Designing a minibinder against an Acidobacteriaceae 8-oxo-dGTP diphosphatase

The chemical problem at this site is that arginines, histidines and hydrophobic side chains sit close together along a stretch of beta strands and the neighbouring loops. Arginine offers both a positive charge and a flat surface to pack against, histidine can stack or hydrogen bond, and a strand edge presents backbone groups that need partners. A binder has to accommodate all of this at once. The target is an 8-oxo-dGTP diphosphatase from Acidobacteriaceae, possibly a single domain of it, and the binder has 79 residues. Every structure and outcome here is a computational prediction, and none comes from an assay.

Target sequence: MAKTHAPGPALRFVAAALIVRDKEVLIGQRRADQAMASLWEFPGGKIEPGESAQEALARELTEELGIQAEVGPAVTRIRHHYRHGGAVDLQFFAVRAFAGEINNQIYQQVRWVRLEDLPGYDFLAADRGLIRDLAAGKYL

Starting binder sequence: SEIEFEVEFNGKYYEVELIEFVDEEGEVIFKKQVRARGAVSEEEKEEIEEKVFELMAEFVEEGVTTLEELAEKLEEALQ

Predicted structure:
């Protein structure tokens, strides 16, 4: 980070997947040696210039989990800002079908978790509203 | 902490709720929720969602640090 209190990184646009199977969703635990260590999140990543959100998500799921996902429409979108600068715009997509087998390339571990059980996991703070909504039966 | 206000944007009425919380590393995060007060299309709602997102980024970069001041500036800028 710069030595002054300059504006943070540019606005970040992220696509993430709610990969659904039998009322379970796939979640990933961040590695112990990275920022936000060992917290849980949904798979996905940064949308690169020239990509649609769906294209970015399909690419990220191949890179992270080795699957070829059918990416549907976005089911919700979360935006937040940090007080000292920086902002994130996250689009969440339902993924109800994919080819290939889950081959975890980036997480400490991945787990299939029932929607009602999601609140028992230490998710990133920015995702906690979504977790409550999913556990209450929204979006899926 | 949270604060809410009402605005008219592009001929439709909305309630905007700003929420402040602290993340795992002690960083303060601002989040917002926009609720239409009547029938609006998904496109209409997205327009105000994007505008609020852009304005909040601008105000934070200008040094606004409280929910109250953010709400005042947003309310003024959206109308």
């Amino acid at each position: 980070m710069a030595k002054t209190h300059a504006p943070g990184p540019a606005l970040r646009f992220v696509a993430a997947a709610l990969i659904v199977r039998d009322k379970e969703v796939l979640i990933g635990q961040r590695r112990a040696d990275q920022a936000m260590a060992s917290l849980w999140e949904f798979p996905g990543g940064k949308i690169e210039p020239g990509e649609s959100a769906q294209e970015a998500l399909a690419r990220e799921l191949t890179e992270e989990l080795g699957i070829q996902a059918e990416v549907g429409p976005a089911v919700t979108r979360i935006r937040h800002h940090y007080r000292h600068g920086g902002a994130v715009d996250l689009q969440f997509f339902a993924v109800r079908a994919f080819a290939g087998e889950i081959n975890n390339q980036i997480y400490q571990q991945v787990r299939w978790v029932r929607l009602e059980d999601l609140p028992g996991y230490d998710f990133l703070a920015a995702d906690r509203g979504l977790i409550r909504d999913l556990a209450a039966g929204k979006y899926l | 902490s949270e604060i809410e206000f009402e605005v008219e944007f592009n001929g439709k009425y909305y309630e905007v709720e700003l929420i402040e919380f602290v993340d795992e590393e002690g960083e303060v995060i601002f989040k917002k929720q926009v609720r239409a007060r009547g029938a609006v299309s998904e496109e209409e709602k997205e327009e105000i969602e994007e505008k609020v997102f852009e304005l909040m980024a601008e105000f934070v970069e200008e040094g606004v640090t409280t929910l109250e001041e953010l709400a005042e500036k947003l309310e003024e800028a959206l109308q």

In the starting model, the binder's third strand pairs with the target, V28 and F30 making backbone hydrogen bonds to target R83 and H81. The binder's first helix lies alongside, placing E46 and E49 by target R79 and F53 on the target's sheet. Binder F21 and E24 reach the region around target A125. Each mutant is compared with the baseline, meaning the best design so far, and all substitutions are in the binder.

With E to K at position 49, predicted binding is reduced. Binder E49 forms a salt bridge from the helix to target R79, and the mutant has no reliable docked arrangement. The likely cause is that an attraction becomes a repulsion, in a spot where binder K32 already puts positive charge near that arginine.

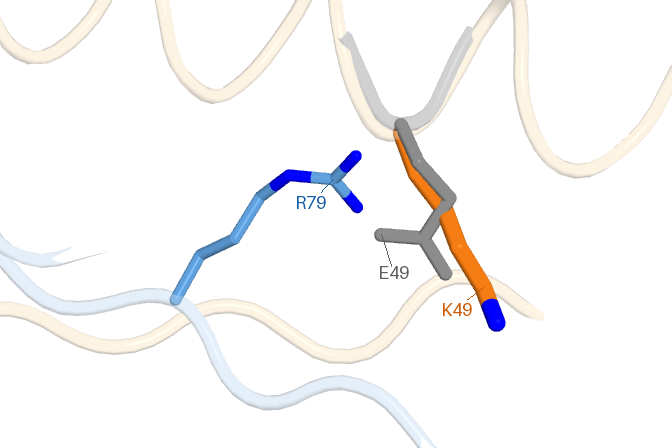
E to K at position 49 beside target R79, overlaid on the baseline pose, with the old side chain gray, the new one orange and target residues blue. Here and below, any dashes link polar atoms that lie close in one sampled model; the text goes by what most predictions agree on, which may be fewer bonds.

Combining F to H at position 30 with A to N at position 57 is predicted to be damaging. Binder F30, on the pairing strand, packs against target H81 and R83, while the backbone of helix residue A57 hydrogen bonds to H81. The mutant cannot be placed with confidence. Both substitutions add polarity around the same histidine, which may suit it poorly, but either could be responsible.

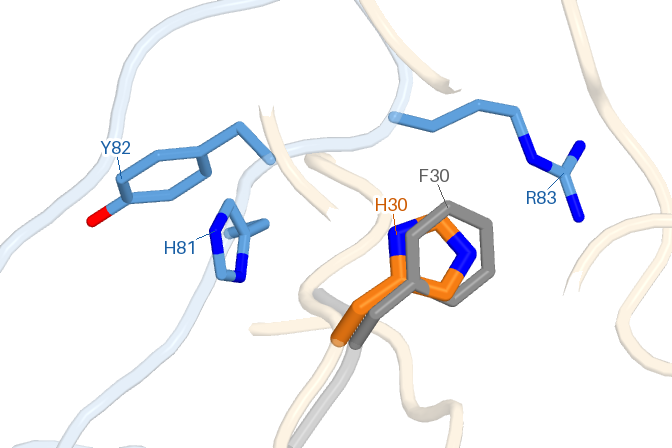
F to H at position 30, overlaid on the baseline pose, with target H81, Y82 and R83.

E to Q at position 25 together with I to T at position 29 is disfavored by the calculation. Binder loop residue E25 rests on target M36, and strand residue I29 lies against target H80 and Y82. No dependable complex emerges. Threonine suits a strand but offers those rings less hydrocarbon, a plausible cost, although the lost charge at 25 may also matter.

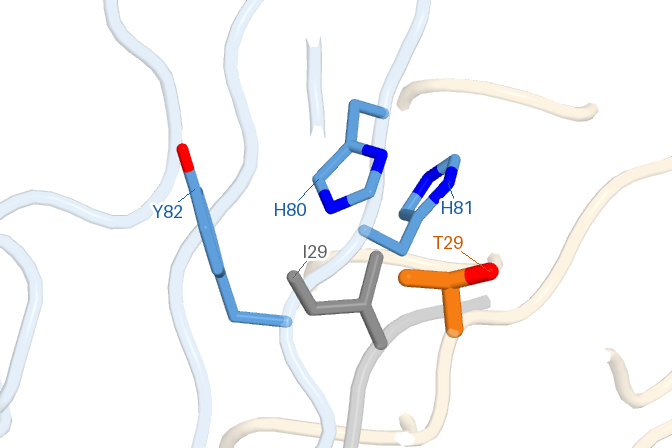
I to T at position 29, with target H80, H81 and Y82.

The modelled interface deteriorates with E to A at position 25, F to W at position 30 and E to I at position 49. These alter the contact with target M36, the packing on target H81 and R83, and the salt bridge to target R79. With the docking uncertain, there is no telling whether a larger ring fits at 30.

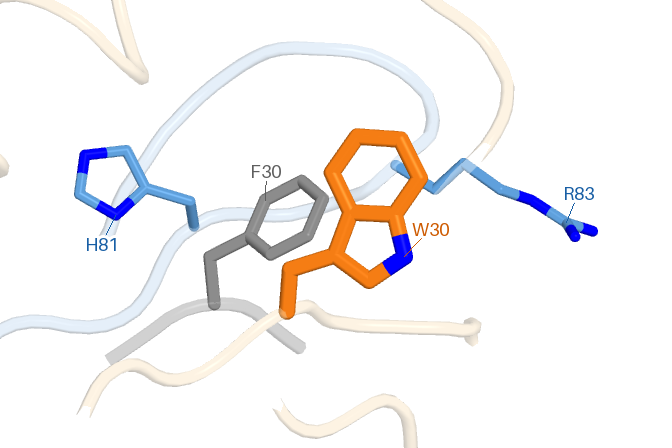
F to W at position 30, with target H81 and R83.

For V to T at position 28 plus F to M at position 30, predicted binding is reduced. These are the binder residues that pair with the target backbone, and both also pack on target R83. Again the model settles on no clear binding mode. Their backbone groups are chemically unchanged, so I infer that the side chains help hold the strand in place. The starting design remains the baseline.

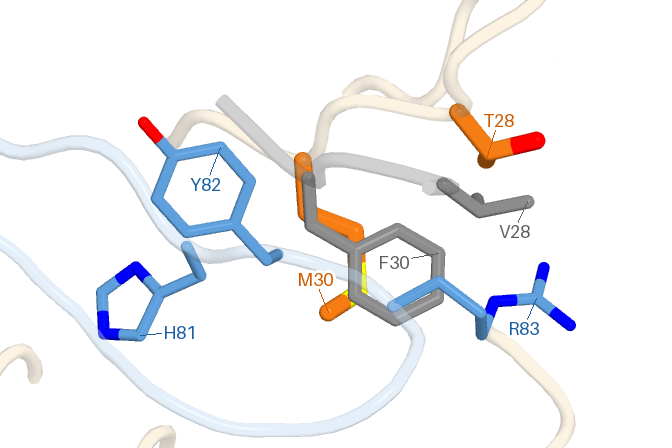
F to M at position 30 and V to T at position 28, with target H81, Y82 and R83.

E to S at position 50 with V to I at position 60 is predicted to be advantageous. Both are in the binder's helix. Position 50 only grazes target R79 before and after, whereas I60 keeps valine's contact with target R83 and also reaches H81. Elsewhere, binder K31 gains a hydrogen bond to the backbone of target A126, binder E61 meets target P9, and binder A57 loses its hydrogen bond to H81. Better filling by isoleucine is the natural reading, though it is not tested alone. Both substitutions enter the baseline.

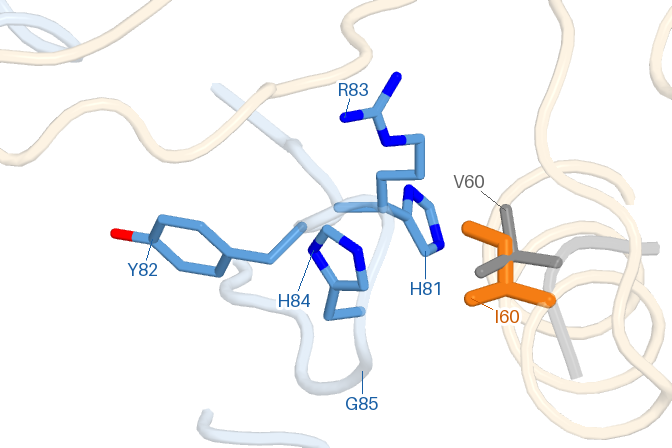
V to I at position 60, with target H81, Y82, R83, H84 and G85.

The calculation disfavors E to A at position 24. From its loop, binder E24 packs on target L39, L124 and A125 and hydrogen bonds to the backbone of A125. Alanine only brushes A125, and binder F21 also loses its packing on target A125 and A126. The glutamate appears to anchor this end of the interface, using its carbon chain as well as its polar tip.

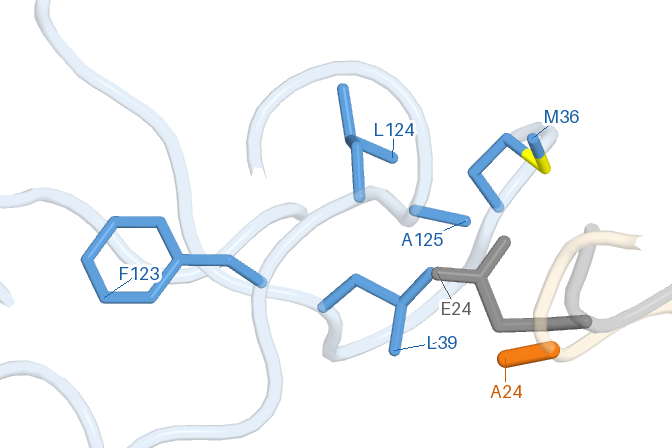
E to A at position 24, with target M36, L39, F123, L124 and A125.

With F to I at position 21 and E to F at position 49, the modelled interface deteriorates. On the binder's second strand, F21 covers target A125 and A126, but isoleucine hardly reaches A125. F49 packs on target R79 in place of the salt bridge. Binder E27 gains a hydrogen bond to target H84, but binder E25, E46 and F53 lose contact with target M36, R77 and F13, respectively. Such scattered losses suggest that the whole binder sits differently.

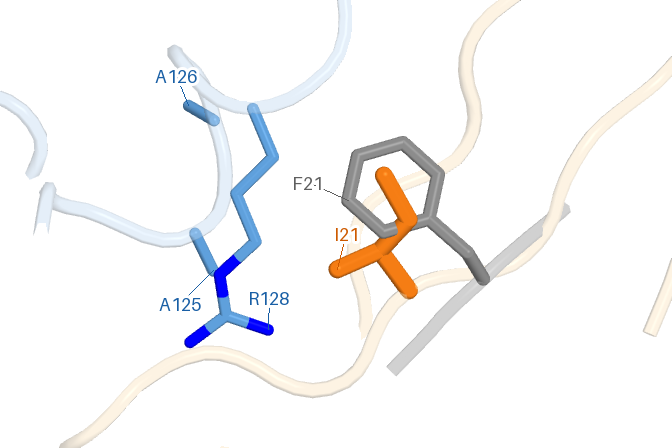
F to I at position 21, with target A125, A126 and R128.

E to V at position 6 and K to N at position 31 leave predicted binding essentially unchanged. Position 6, on the binder's first strand, has no persistent target contact either way. On the pairing strand, K31 packs on target H80 and hydrogen bonds to the backbone of A126, while asparagine only skims R79 and H80. That hydrogen bond therefore looks dispensable. Neither substitution is kept.

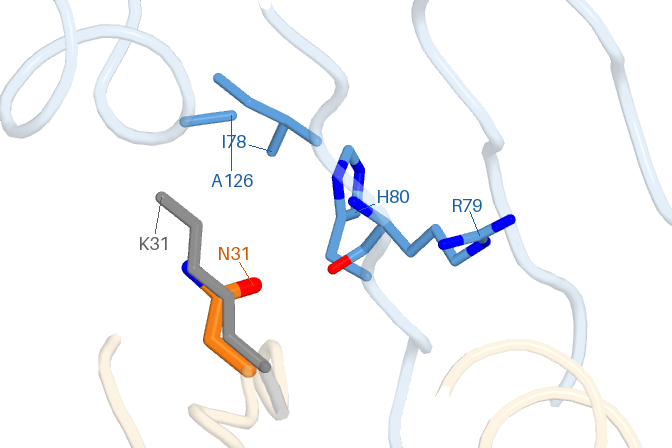
K to N at position 31, with target I78, R79, H80 and A126.

E to K at position 49, now made in the baseline carrying S50 and I60, is predicted to be severely damaging. The salt bridge to target R79 is given up, and no trustworthy pose is found. Binder K32 is still present, so crowding of positive charge remains a reasonable explanation.

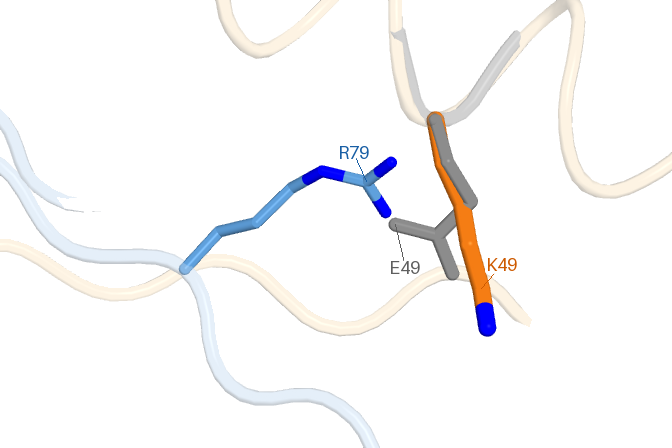
E to K at position 49, overlaid on the baseline pose, with target R79.

With V to Q at position 22, K to Y at position 32 and E to K at position 49, predicted binding is improved. Binder Q22 lightly touches target A125, where valine had no steady contact. On the pairing strand, Y32 packs on target R79, replacing a lysine that set like charges side by side. K49 makes only glancing contact with R79, and binder E27 loses its packing on target Y82.

Since K49 alone is disfavored in both earlier backgrounds, its companions evidently change the balance. Probably tyrosine relieves the repulsion and gives the arginine an aromatic face, making the salt bridge less necessary, though a contribution from Q22 cannot be excluded. All three substitutions are carried forward.

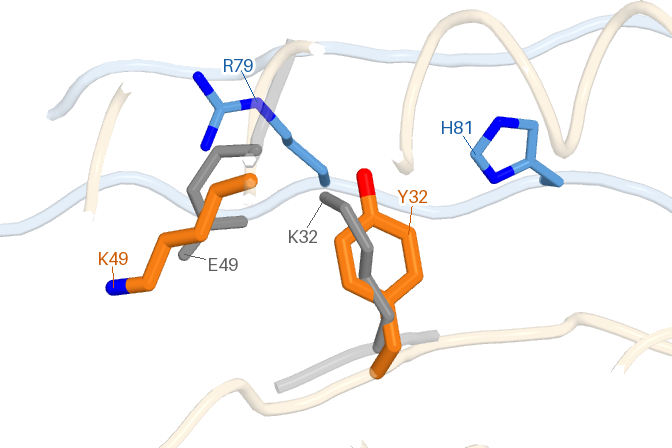
K to Y at position 32 and E to K at position 49, with target R79 and H81.

The calculation strongly disfavors E to R at position 27 paired with I to T at position 60. Binder R27, on the pairing strand, packs on target Y82, which glutamate scarcely touched. T60 trades isoleucine's packing on target H81 and R83 for faint contacts along H81, Y82, H84 and G85. Binder E20 and T65 gain polar contacts to R83 and binder F30 reaches Y82, yet these do not compensate. Lost hydrophobic bulk at 60 would fit the earlier result with isoleucine, but the added positive charge could also hurt.

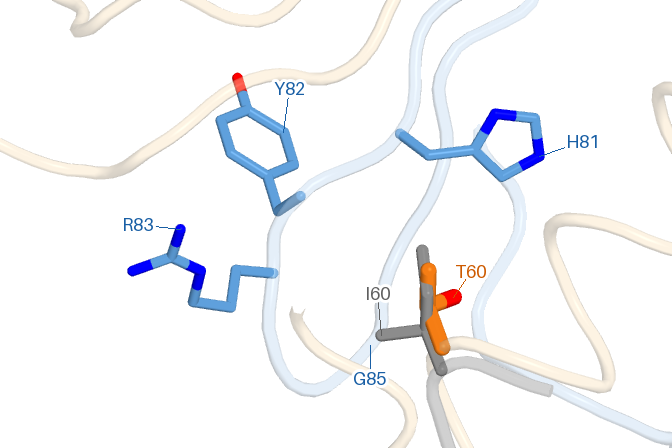
I to T at position 60, with target H81, Y82, R83 and G85.

Predicted binding is greatly reduced by E to D at position 46 with F to M at position 53. In the baseline helix, E46 forms salt bridges with target R77 and R79, and F53 sits among target L11, F13, R79, H81, A87, V88 and D89. The mutant's placement is unresolved. Aspartate keeps the charge with less reach, and methionine stays hydrophobic without a flat ring, so geometry probably matters at one or both positions.

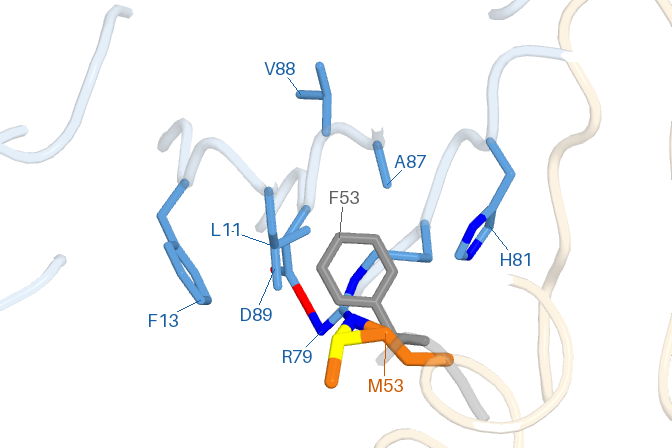
F to M at position 53, with target L11, F13, R79, H81, A87, V88 and D89.

On D to E at position 23, the modelled interface deteriorates sharply. Binder D23, at the end of the second strand, makes only marginal contact with target M36, Y82 and A125, yet the mutant has no convincing docked structure. The contacts do not explain this. Aspartate often stabilizes turns, so it may be shaping the loop that carries binder E24.

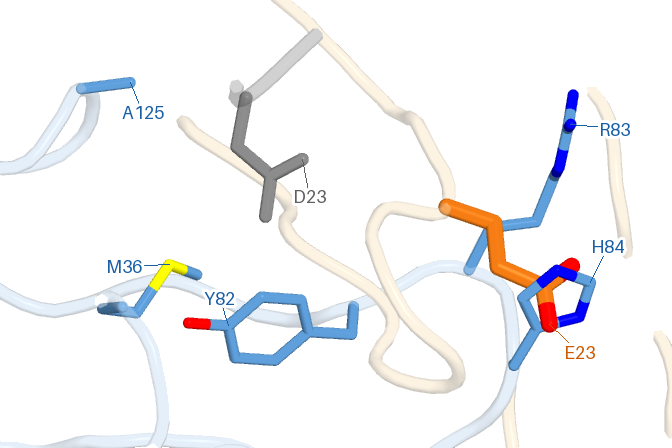
D to E at position 23, overlaid on the baseline pose, with target M36, Y82, R83, H84 and A125.

K to A at position 31 with F to K at position 53 is predicted to be highly damaging. Binder K31 had packed on target H80, and the mutant no longer docks in a well-defined way. Because asparagine is tolerated at 31, suspicion falls mainly on position 53, where a positive charge replaces a well-packed ring next to target R79.

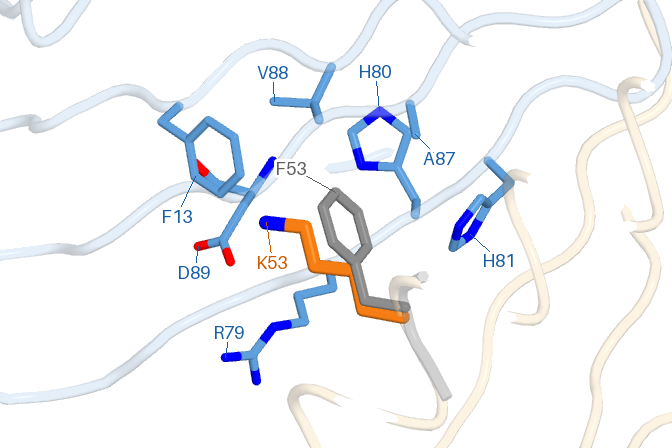
F to K at position 53, overlaid on the baseline pose, with target F13, R79, H80, H81, A87, V88 and D89.

E to Y at position 54 is favored by the calculation. The glutamate on the binder's helix had no lasting contact with the target, while tyrosine packs on target L11 and F13. As the only substitution, it earns the credit, most likely by extending the nonpolar patch that binder F53 already covers. Y54 joins the baseline.

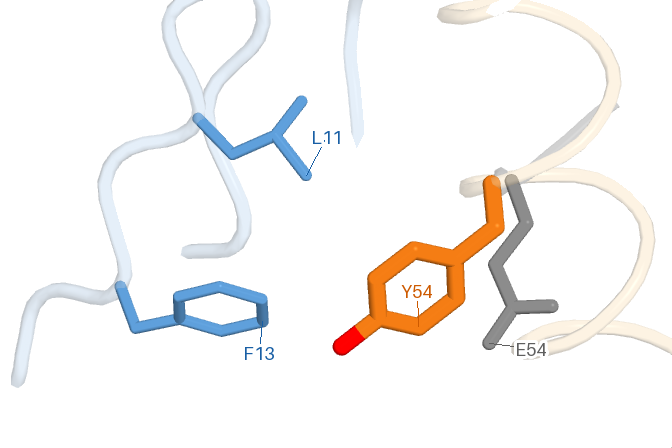
E to Y at position 54, with target L11 and F13.

With E to S at position 27 and K to I at position 31, the modelled interface improves. Binder S27 packs on target Y82, replacing glutamate's hydrogen bond to target H84. Binder I31 keeps the packing on target H80 and gives up lysine's hydrogen bond to the backbone of A126. Isoleucine favors strands and removes a positive charge near an arginine-rich surface, which may help, but the two effects cannot be separated. Both substitutions are kept.

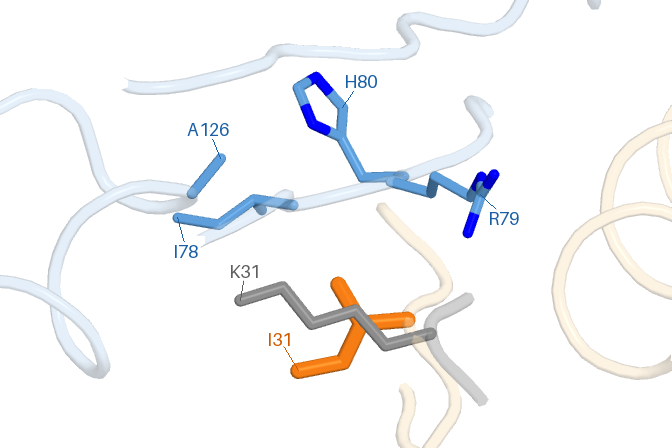
K to I at position 31, with target I78, R79, H80 and A126.

This mutant is the best design overall, with a confidently modelled interface and predicted binding greatly improved over the start. It carries Q22, S27, I31, Y32, K49, S50, Y54 and I60.

Final binder sequence: SEIEFEVEFNGKYYEVELIEFQDEEGSVIFIYQVRARGAVSEEEKEEIKSKVFYLMAEFIEEGVTTLEELAEKLEEALQ

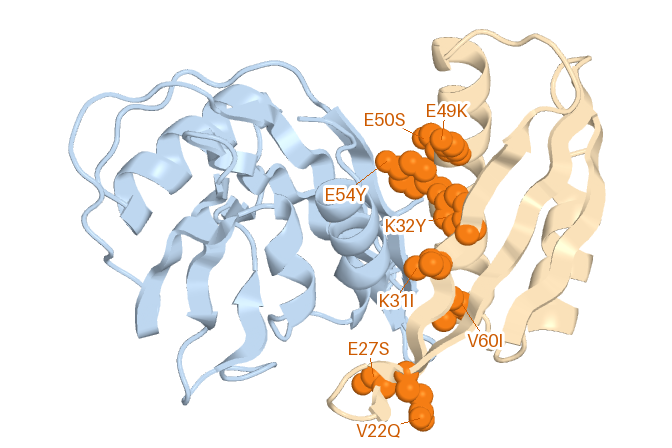
The whole final complex, with the target pale blue, the binder pale orange and side chains that differ from the start as orange spheres.

The predictions favor a binder strand that pairs with the backbone of target H81 and R83 and covers the neighbouring side chains with nonpolar ones: V28, I29, F30 and I31, followed by an aromatic Y32 against target R79. On the binder's helix, they favor aromatic F53 and Y54 over target L11 and F13, a bulky aliphatic I60 against target H81 and R83, and E46 reaching target R77 and R79. At the other end, they favor keeping binder F21 on target A125 and A126, with D23 and E24 intact. Much of this rests on combined substitutions, with the most direct evidence at binder positions 23, 24, 49 and 54.

The calculations argue against shortening binder E24, lengthening D23, replacing the phenylalanines at 21, 30 or 53, and putting polar side chains in the packed positions 28, 29 and 60. They also disfavor lysine at 49 while lysine remains at 32, so charges facing target R79 are best judged together with their neighbours.